The target is a nucleotidyl transferase of the AbiEii/AbiGii toxin family from Burkholderia sp. Bp8963.

Target sequence: MCPKFVYIYRTLRMTNVMTVQPERTFWDKIVILRGLRQWYERRGELRHGGQRVSRHYYDVHQLMCSPQAAGWMANTLLAEDCARHARLFFGSADLGLDLARHGSFTLMPSAAMREALRRDYAAMAGMIFRDVPALDDVLASVEQSVATINARA

Starting binder sequence: DDDFYELPFILDLGGVRVEIKVDKENYTAEVKIEADQDGEKREADIDLEYESPEALQAFLQYVESDPEGVLTLLYNFFF

This is the structural model for those sequences.
């Protein structure tokens, strides 16, 4: 008696949906950084599939340059929604998913992870057309965001 | 030893496409995303595993109910 498998996939078709608010992008990136930190804890290596993962740290740095960033960090309801969406899509075990409840964002890379990020960032920096911030400045922005976010929990 | 159907998820969001293949018996999904924006093509994929039939069902319901949220999450997660 053969077991039966049913593969079900969906076709989603949307045209001209281009606008993503920077506040949502900020929280998605924070959730991503949390996931990357957890991935490194579990795998001992950066998550990639040929992609520059340090880009997400750079993106948080660029977003933190906005004068609106303090307001974004105060929006804990959006933070919870972004985390919930990521949990629903990626499965709950890998992401550390109660983002605001205990002030427990762990975003900062470990010493080993930071060295891996330094190599990844050097490769990514060749793709940036403007002045490239030092990785230490990028990580300082992430640290500032973590401190602010966790103080609000 | 398997019978299966494949229904690709394709999310076309200004040069962004997402395909999602689901295995309901093993509670797994394969997700592929392509972005082709201004002549720059980027691709990524991930294999996902769900803890239970309920978790897979919640995933499927999320995909059907909020395709803009799915595209946003995947674009931000991979790019």
């Amino acid at each position: 008696m053969c077991p039966k498998f049913v593969y079900i996939y969906r076709t989603l078709r949307m045209t001209n949906v281009m606008t993503v608010q920077p506040e949502r992008t900020f929280w998605d990136k924070i959730v991503i950084l949390r996931g990357l930190r957890q991935w490194y804890e579990r795998r001992g290596e950066l998550r990639h599939g040929g992609q520059r993962v340090s880009r997400h740290y750079y993106d948080v740095h660029q977003l933190m340059c906005s004068p609106q960033a303090a307001g974004w960090m105060a929006n804990t309801l959006l933070a919870e929604d972004c985390a919930r969406h990521a949990r629903l899509f990626f499965g709950s075990a890998d992401l550390g998913l109660d983002l605001a409840r205990h002030g427990s964002f762990t975003l900062m890379p470990s010493a080993a992870m930071r060295e891996a990020l330094r190599r990844d960032y050097a490769a990514m920096a060749g793709m940036i057309f403007r002045d490239v911030p030092a990785l230490d400045d990028v990580l300082a922005s992430v640290e500032q965001s973590v401190a602010t976010i966790n103080a609000r929990a | 030893d398997d019978d299966f159907y494949e229904l690709p998820f394709i999310l076309d969001l200004g040069g962004v496409r997402v395909e999602i293949k689901v295995d309901k018996e093993n509670y797994t999904a394969e997700v592929k995303i392509e972005a082709d924006q201004d002549g720059e093509k980027r691709e990524a994929d991930i294999d996902l595993e769900y803890e239970s039939p309920e978790a897979l069902q919640a995933f499927l319901q999320y995909v059907e109910s909020d395709p803009e949220g799915v595209l946003t999450l995947l674009y931000n997660f991979f790019f």

Every structure and binding outcome here comes from prediction, and none has been measured.

## Variant 1

Q: What does L13K+D45E do to the starting design, the first incumbent?

A: The pair is predicted to be tolerated. The binder's loop residue Leu13 rests against target Met14, whereas lysine only grazes target Arg13. Neither acid at strand position 45 holds a contact. The Met14 contact appears dispensable here, and the incumbent stays.

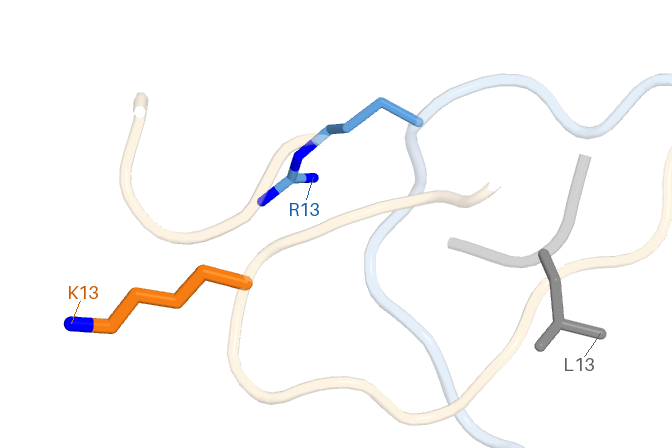
L13K near target Arg13, with the old binder overlaid on the new pose, the old side chain gray, the new one orange and target residues blue. Throughout, dashed lines are the polar contacts of just the one model drawn; some don't hold up in repeat predictions, and the text doesn't count them.

## Variant 2

Q: Do the charge-preserving substitutions K21R+E51D matter?

A: They are predicted to be neutral, so neither is kept. Binder Lys21 brushes target Ile8 and Tyr9, and binder Glu51 brushes target Ala93. Their replacements make no lasting contact, but there is probably little to lose.

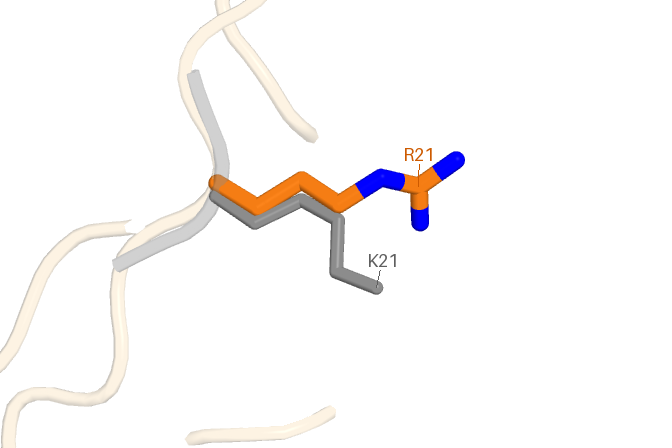
K21R with the old binder overlaid on the new pose and no target residue near enough to draw.

## Variant 3

Q: How does L7M+F9V, in the binder's N-terminal loop, fare?

A: It is predicted to destabilize the complex and is dropped. Methionine skims target Tyr7 and Ile8 as leucine does, and Val9 sits more firmly against target Ile8 than Phe9. Elsewhere, binder Val63 loses target Phe89, while contacts form with target Phe5 and Ala86. These mixed changes do not clearly explain the result.

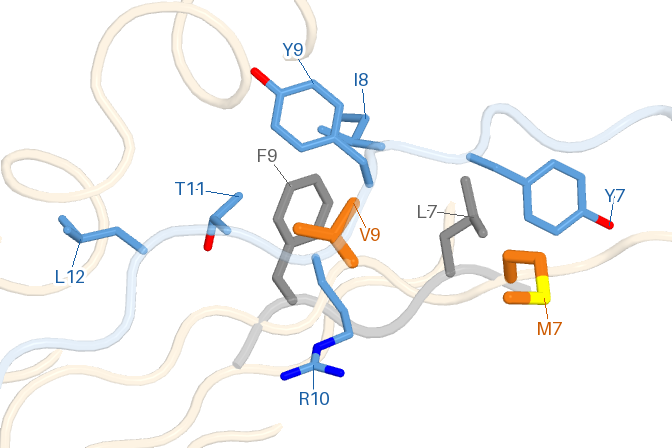
F9V and L7M beside the target stretch from Tyr7 to Leu12.

## Variant 4

Q: What follows from D2N+Y62F?

A: This is a predicted gain and becomes the incumbent. Binder position 2 has no stable contact either way. In the first helix, Phe62 keeps the tyrosine's contacts with target His85, Leu88 and Phe89, and this largely nonpolar patch may prefer a ring without a hydroxyl. Binder Asp12 also gains a salt bridge to target Arg13, and binder Leu13 reaches target Met18. Neither substitution can be credited alone.

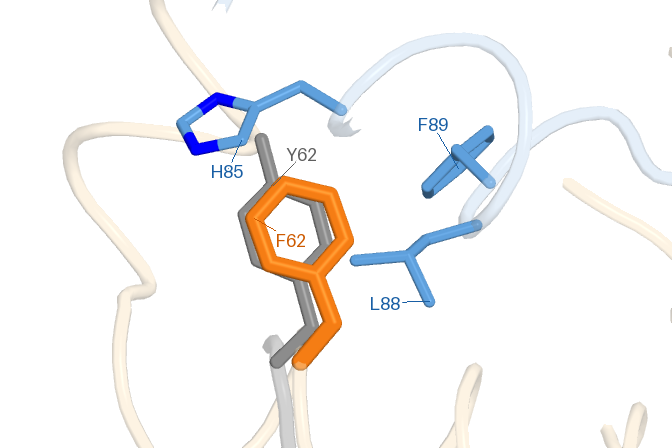
Y62F beside target His85, Leu88 and Phe89.

## Variant 5

Q: What if tyrosine returns, in F62Y+L74M?

A: The result is a predicted loss, and the incumbent stands. Binder Tyr62 keeps the same neighbors and adds a hydrogen bond to target His85. In the second helix, Leu74 touches target Phe89 and Phe90, but methionine reaches only Phe89, and binder Ile20 loses Phe89. Poorer packing around these rings may outweigh the new bond.

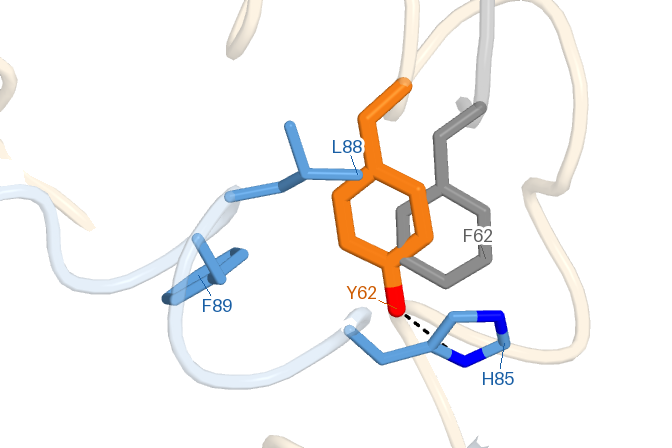
F62Y beside target His85, Leu88 and Phe89.

## Variant 6

Q: How does the binder respond to Y5H+L7W?

A: The substitutions are predicted to be tolerated but are not adopted. Binder Tyr5 and Leu7 lie against target Phe5 and Tyr7 respectively, and neither replacement holds a contact. The pose shifts, and binder Asp12 loses its links to target Leu12 and Arg13. This loop apparently has contacts to spare.

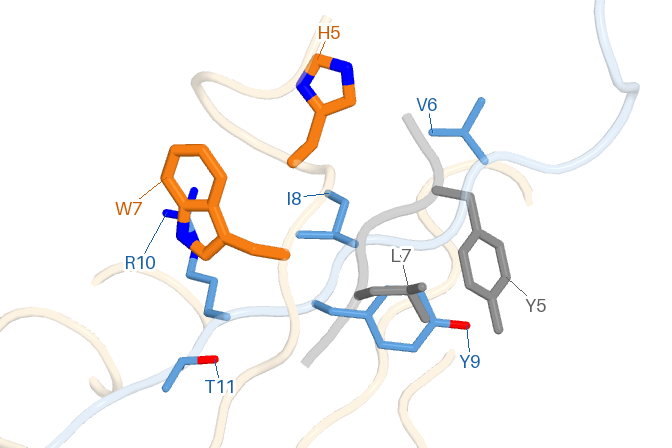
L7W and Y5H near target Val6 and Ile8 through Thr11, with the old binder overlaid on the new pose.

## Variant 7

Q: What is the effect of R42K+A58S?

A: No real change is predicted, and the incumbent remains. Binder Arg42 has no settled partner, while lysine lies near the like charge of target Arg55. Binder position 58 grazes target Leu88 either way. The pose shifts and the binder's loop loses backbone hydrogen bonds to target Arg10 and Leu12, without evident cost.

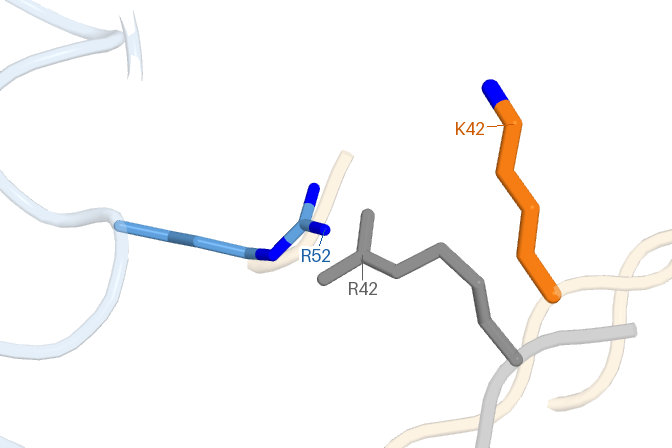
R42K with target Arg52 nearby.

## Variant 8

Q: Where does P8K+N76R lead?

A: It leads to a large predicted loss and is discarded. Binder Asn76, in the second helix, hydrogen bonds to target Thr25, Asp28 and Lys29. Arginine keeps these partners and forms a salt bridge with Asp28, but approaches positively charged target Arg24. Binder Lys8 meets target Phe5, the pose shifts, and binder Asp12 loses its salt bridge. Charge repulsion or removal of the loop's rigid proline could be responsible.

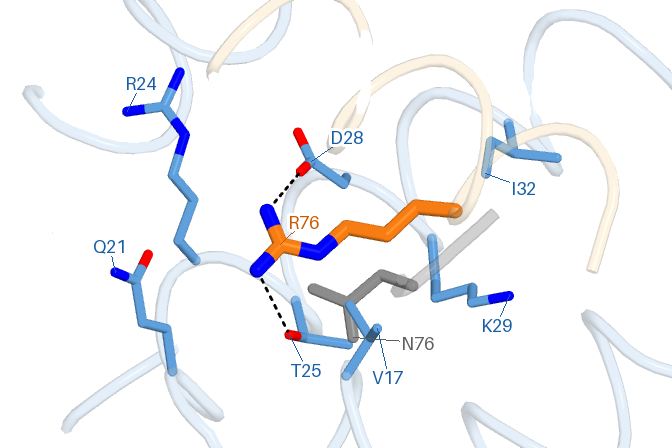
N76R among target Arg24, Thr25, Asp28 and Lys29.

## Variant 9

Q: What happens with F62Y+L74K?

A: The pair is predicted to be severely damaging and is not kept. No reliable pose emerges, so new contacts cannot be read. This variant differs from F62Y+L74M only at binder position 74, which points to lysine for the extra damage. Burying a charge where leucine meets target Phe89 and Phe90 is probably costly.

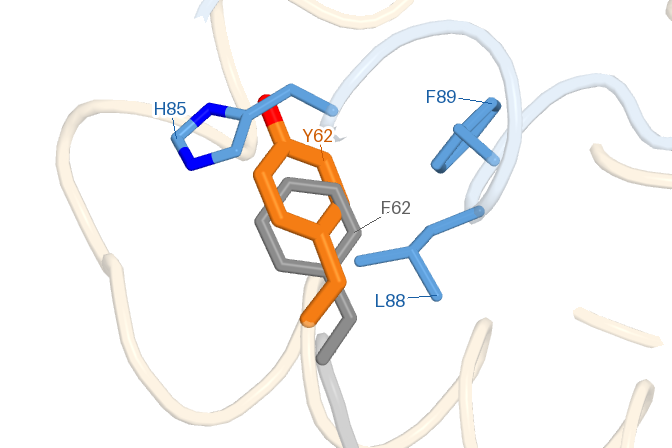
F62Y near target His85, Leu88 and Phe89, with the variant overlaid on the earlier design's pose.

## Variant 10

Q: How do two nonpolar exchanges, L13I+L48F, turn out?

A: They are predicted to destabilize the complex strongly, leaving the incumbent in place. Binder Ile13 loses the leucine's contacts with target Met14 and Met18. On the third strand, Phe48 still touches target Phe89 and Phe90, but the pose shifts and loop backbone bonds disappear. Since position 13 accepts lysine in the starting design, crowding by Phe48 is a plausible, unproven cause.

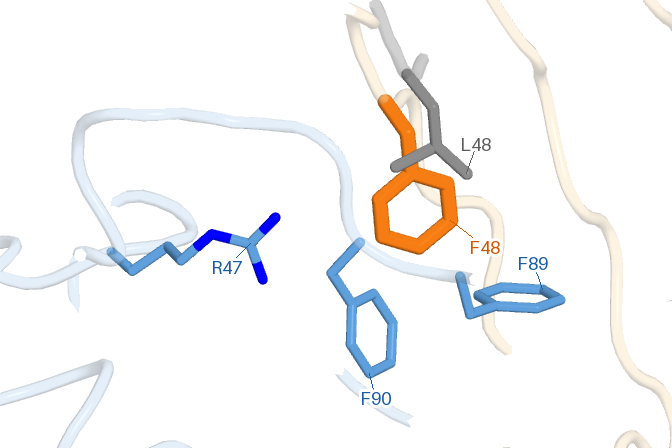
L48F beside target Arg47, Phe89 and Phe90.

## Variant 11

Q: What comes of Y5F+F62N?

A: A large loss is predicted, and the variant is set aside. It yields no trustworthy pose. Binder position 5 has already given up target Phe5 harmlessly in Y5H+L7W, so suspicion falls on Asn62. A small polar amide would poorly replace a ring against target His85, Leu88 and Phe89.

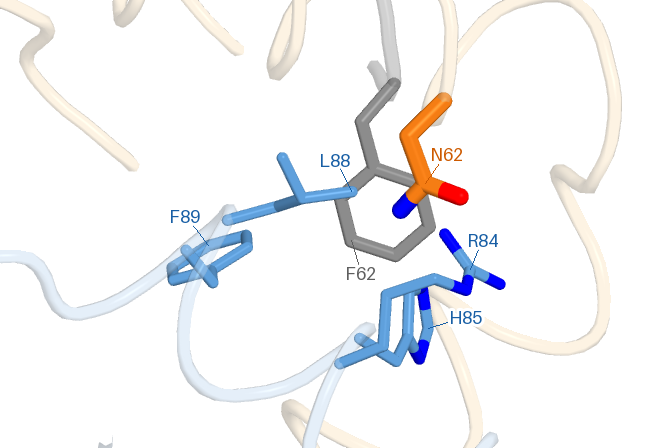
F62N near target Arg84, His85, Leu88 and Phe89.

## Variant 12

Q: How does D12E+V70Y compare with the incumbent?

A: It is predicted to be highly damaging and goes no further. Binder Glu12 touches target Val17, giving up the aspartate's salt bridge to target Arg13 and backbone bond to target Leu12. Binder Tyr70 still meets target Phe89, as valine does, but the pose shifts. Those Asp12 contacts vanish harmlessly in Y5H+L7W, so the bulk of Tyr70 may matter more.

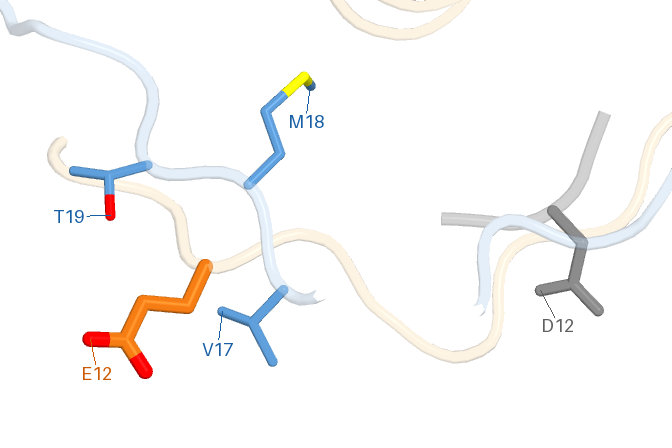
D12E near target Val17, Met18 and Thr19, with the old binder overlaid on the new pose.

## Variant 13

Q: What does L7P+V70I bring?

A: It brings a steep predicted loss and is rejected. Binder Pro7 loses the leucine's contact with target Tyr7, Ile70 keeps target Phe89, and the binder adopts a different pose. Tryptophan at position 7 loses the same contact without penalty, so proline's backbone restriction is a likelier cause, though Ile70 may contribute.

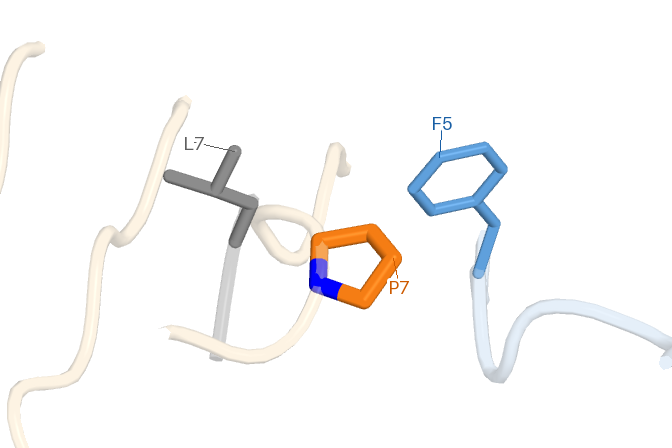
L7P near target Phe5, with the old binder overlaid on the new pose.

## Variant 14

Q: What results from K24M+F77W?

A: The pair is predicted to stabilize the complex and becomes the incumbent. Binder Phe77, in the second helix, touches target Ile32 and Phe90. Tryptophan keeps both, along with a backbone hydrogen bond to target His56, and adds target Val31, Ala86, Leu95 and Leu97. Its larger ring seems to fill a nonpolar pocket.

Where binder Lys24 has no regular partner, methionine nestles against target Val6 and Ile8 and bonds backbone to backbone with Val6. Either substitution could supply the gain, which comes despite some lost loop contacts.

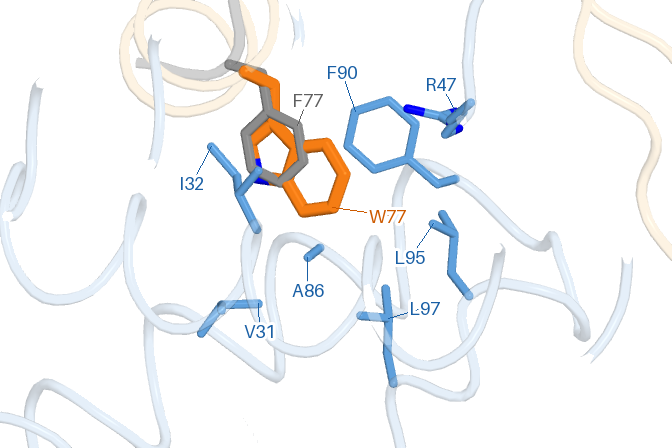
F77W among target Val31, Ile32, Ala86, Phe90, Leu95 and Leu97.

## Variant 15

Q: What does V70I+L71V do in the binder's second helix?

A: It is predicted to be tolerated, and the incumbent is unchanged. Binder Val70 touches target Leu12 and Phe89, while isoleucine only skims Phe89. Binder position 71 trades target Leu12 and Met14 for Met18. The pose shifts, and new contacts with target Lys4, Ile8 and Tyr9 may offset the losses.

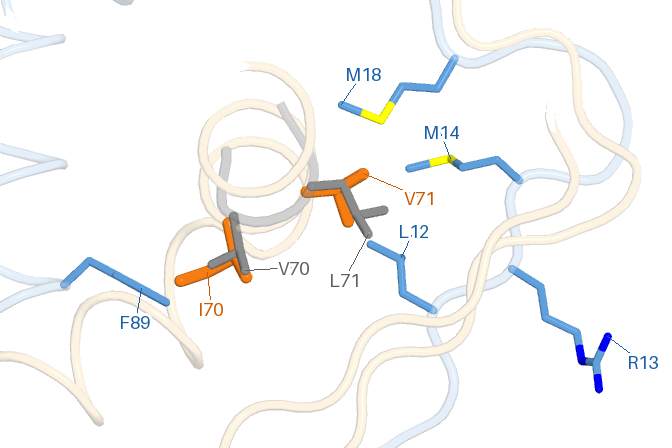
L71V and V70I near target Leu12, Met14, Met18 and Phe89.

## Variant 16

Q: How does F9Y+L73Q perform?

A: The complex is predicted to be greatly destabilized, so neither substitution stays. Binder Leu73 lies against target His85, Ala86, Phe89 and Phe90. Glutamine hydrogen bonds to the backbone of target Cys82 and Ala86 but loses both phenylalanines. Binder Tyr9 also loosens the contact with target Pro22. The polar bonds probably cannot repay the lost nonpolar packing.

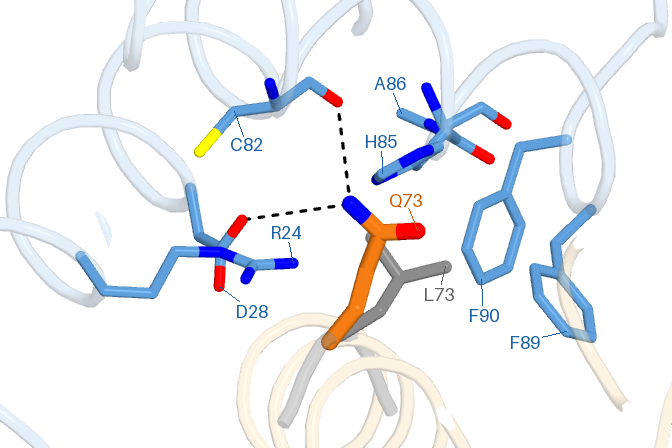
L73Q among target Cys82, His85, Ala86, Phe89 and Phe90.

## Variant 17

Q: What is the outcome of R17K+F62A?

A: The pair is predicted to be very damaging and is not retained. Binder Arg17 lies along target Thr11 and Arg13, whereas lysine only brushes Arg10 and Thr11. Binder Ala62 loses target Phe89 and scarcely reaches His85 and Leu88. The pose shifts, binder Leu48 loses target Phe90, and binder Tyr50 loses its hydrogen bond to Phe89's backbone. Removing the ring plausibly loosens the whole patch.

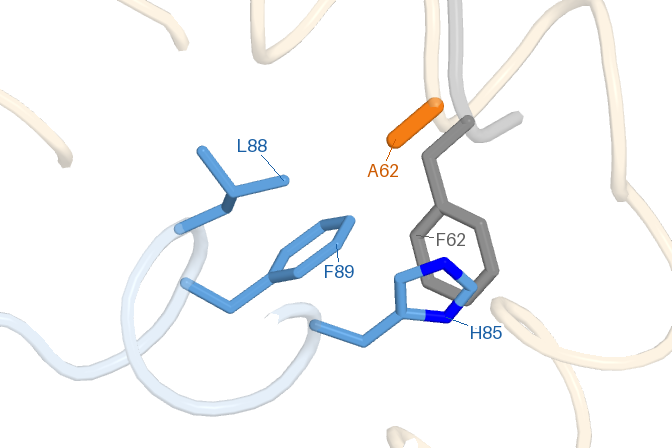
F62A beside target His85, Leu88 and Phe89.

## What the target wants

The best design carries D2N+K24M+Y62F+F77W and is predicted to be highly advantageous relative to the start.

Final binder sequence: DNDFYELPFILDLGGVRVEIKVDMENYTAEVKIEADQDGEKREADIDLEYESPEALQAFLQFVESDPEGVLTLLYNWFF

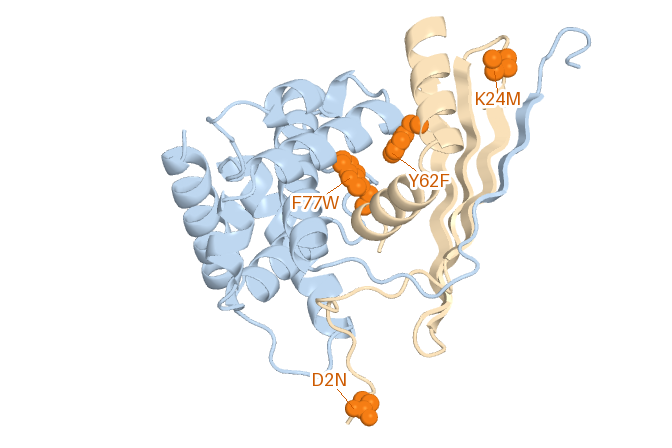
The final complex, with the target pale blue, the binder pale orange and side chains that differ from the start as orange spheres.

The predictions favor a close-fitting nonpolar surface around target Phe89 and Phe90: leucine at binder positions 48, 73 and 74, a small branched residue at 70, and an aromatic ring, preferably phenylalanine, at 62. They also favor tryptophan at 77, in the neighboring pocket, together with methionine at 24. Binder Val18, Ile20, Val22 and Met24 pair backbones with the target stretch from Val6 to Leu12, while neutral Asn76 hydrogen bonds to target Asp28.

Because substitutions come in pairs, most individual preferences remain inferences. The predictions argue against polar or charged side chains at binder positions 73 and 74, small ones at 62, and bulky rings at 48 and 70. Arginine at 76 and adding or removing proline in the N-terminal loop also look risky. An extra hydrogen bond or salt bridge is not expected to make up for disturbed nonpolar packing.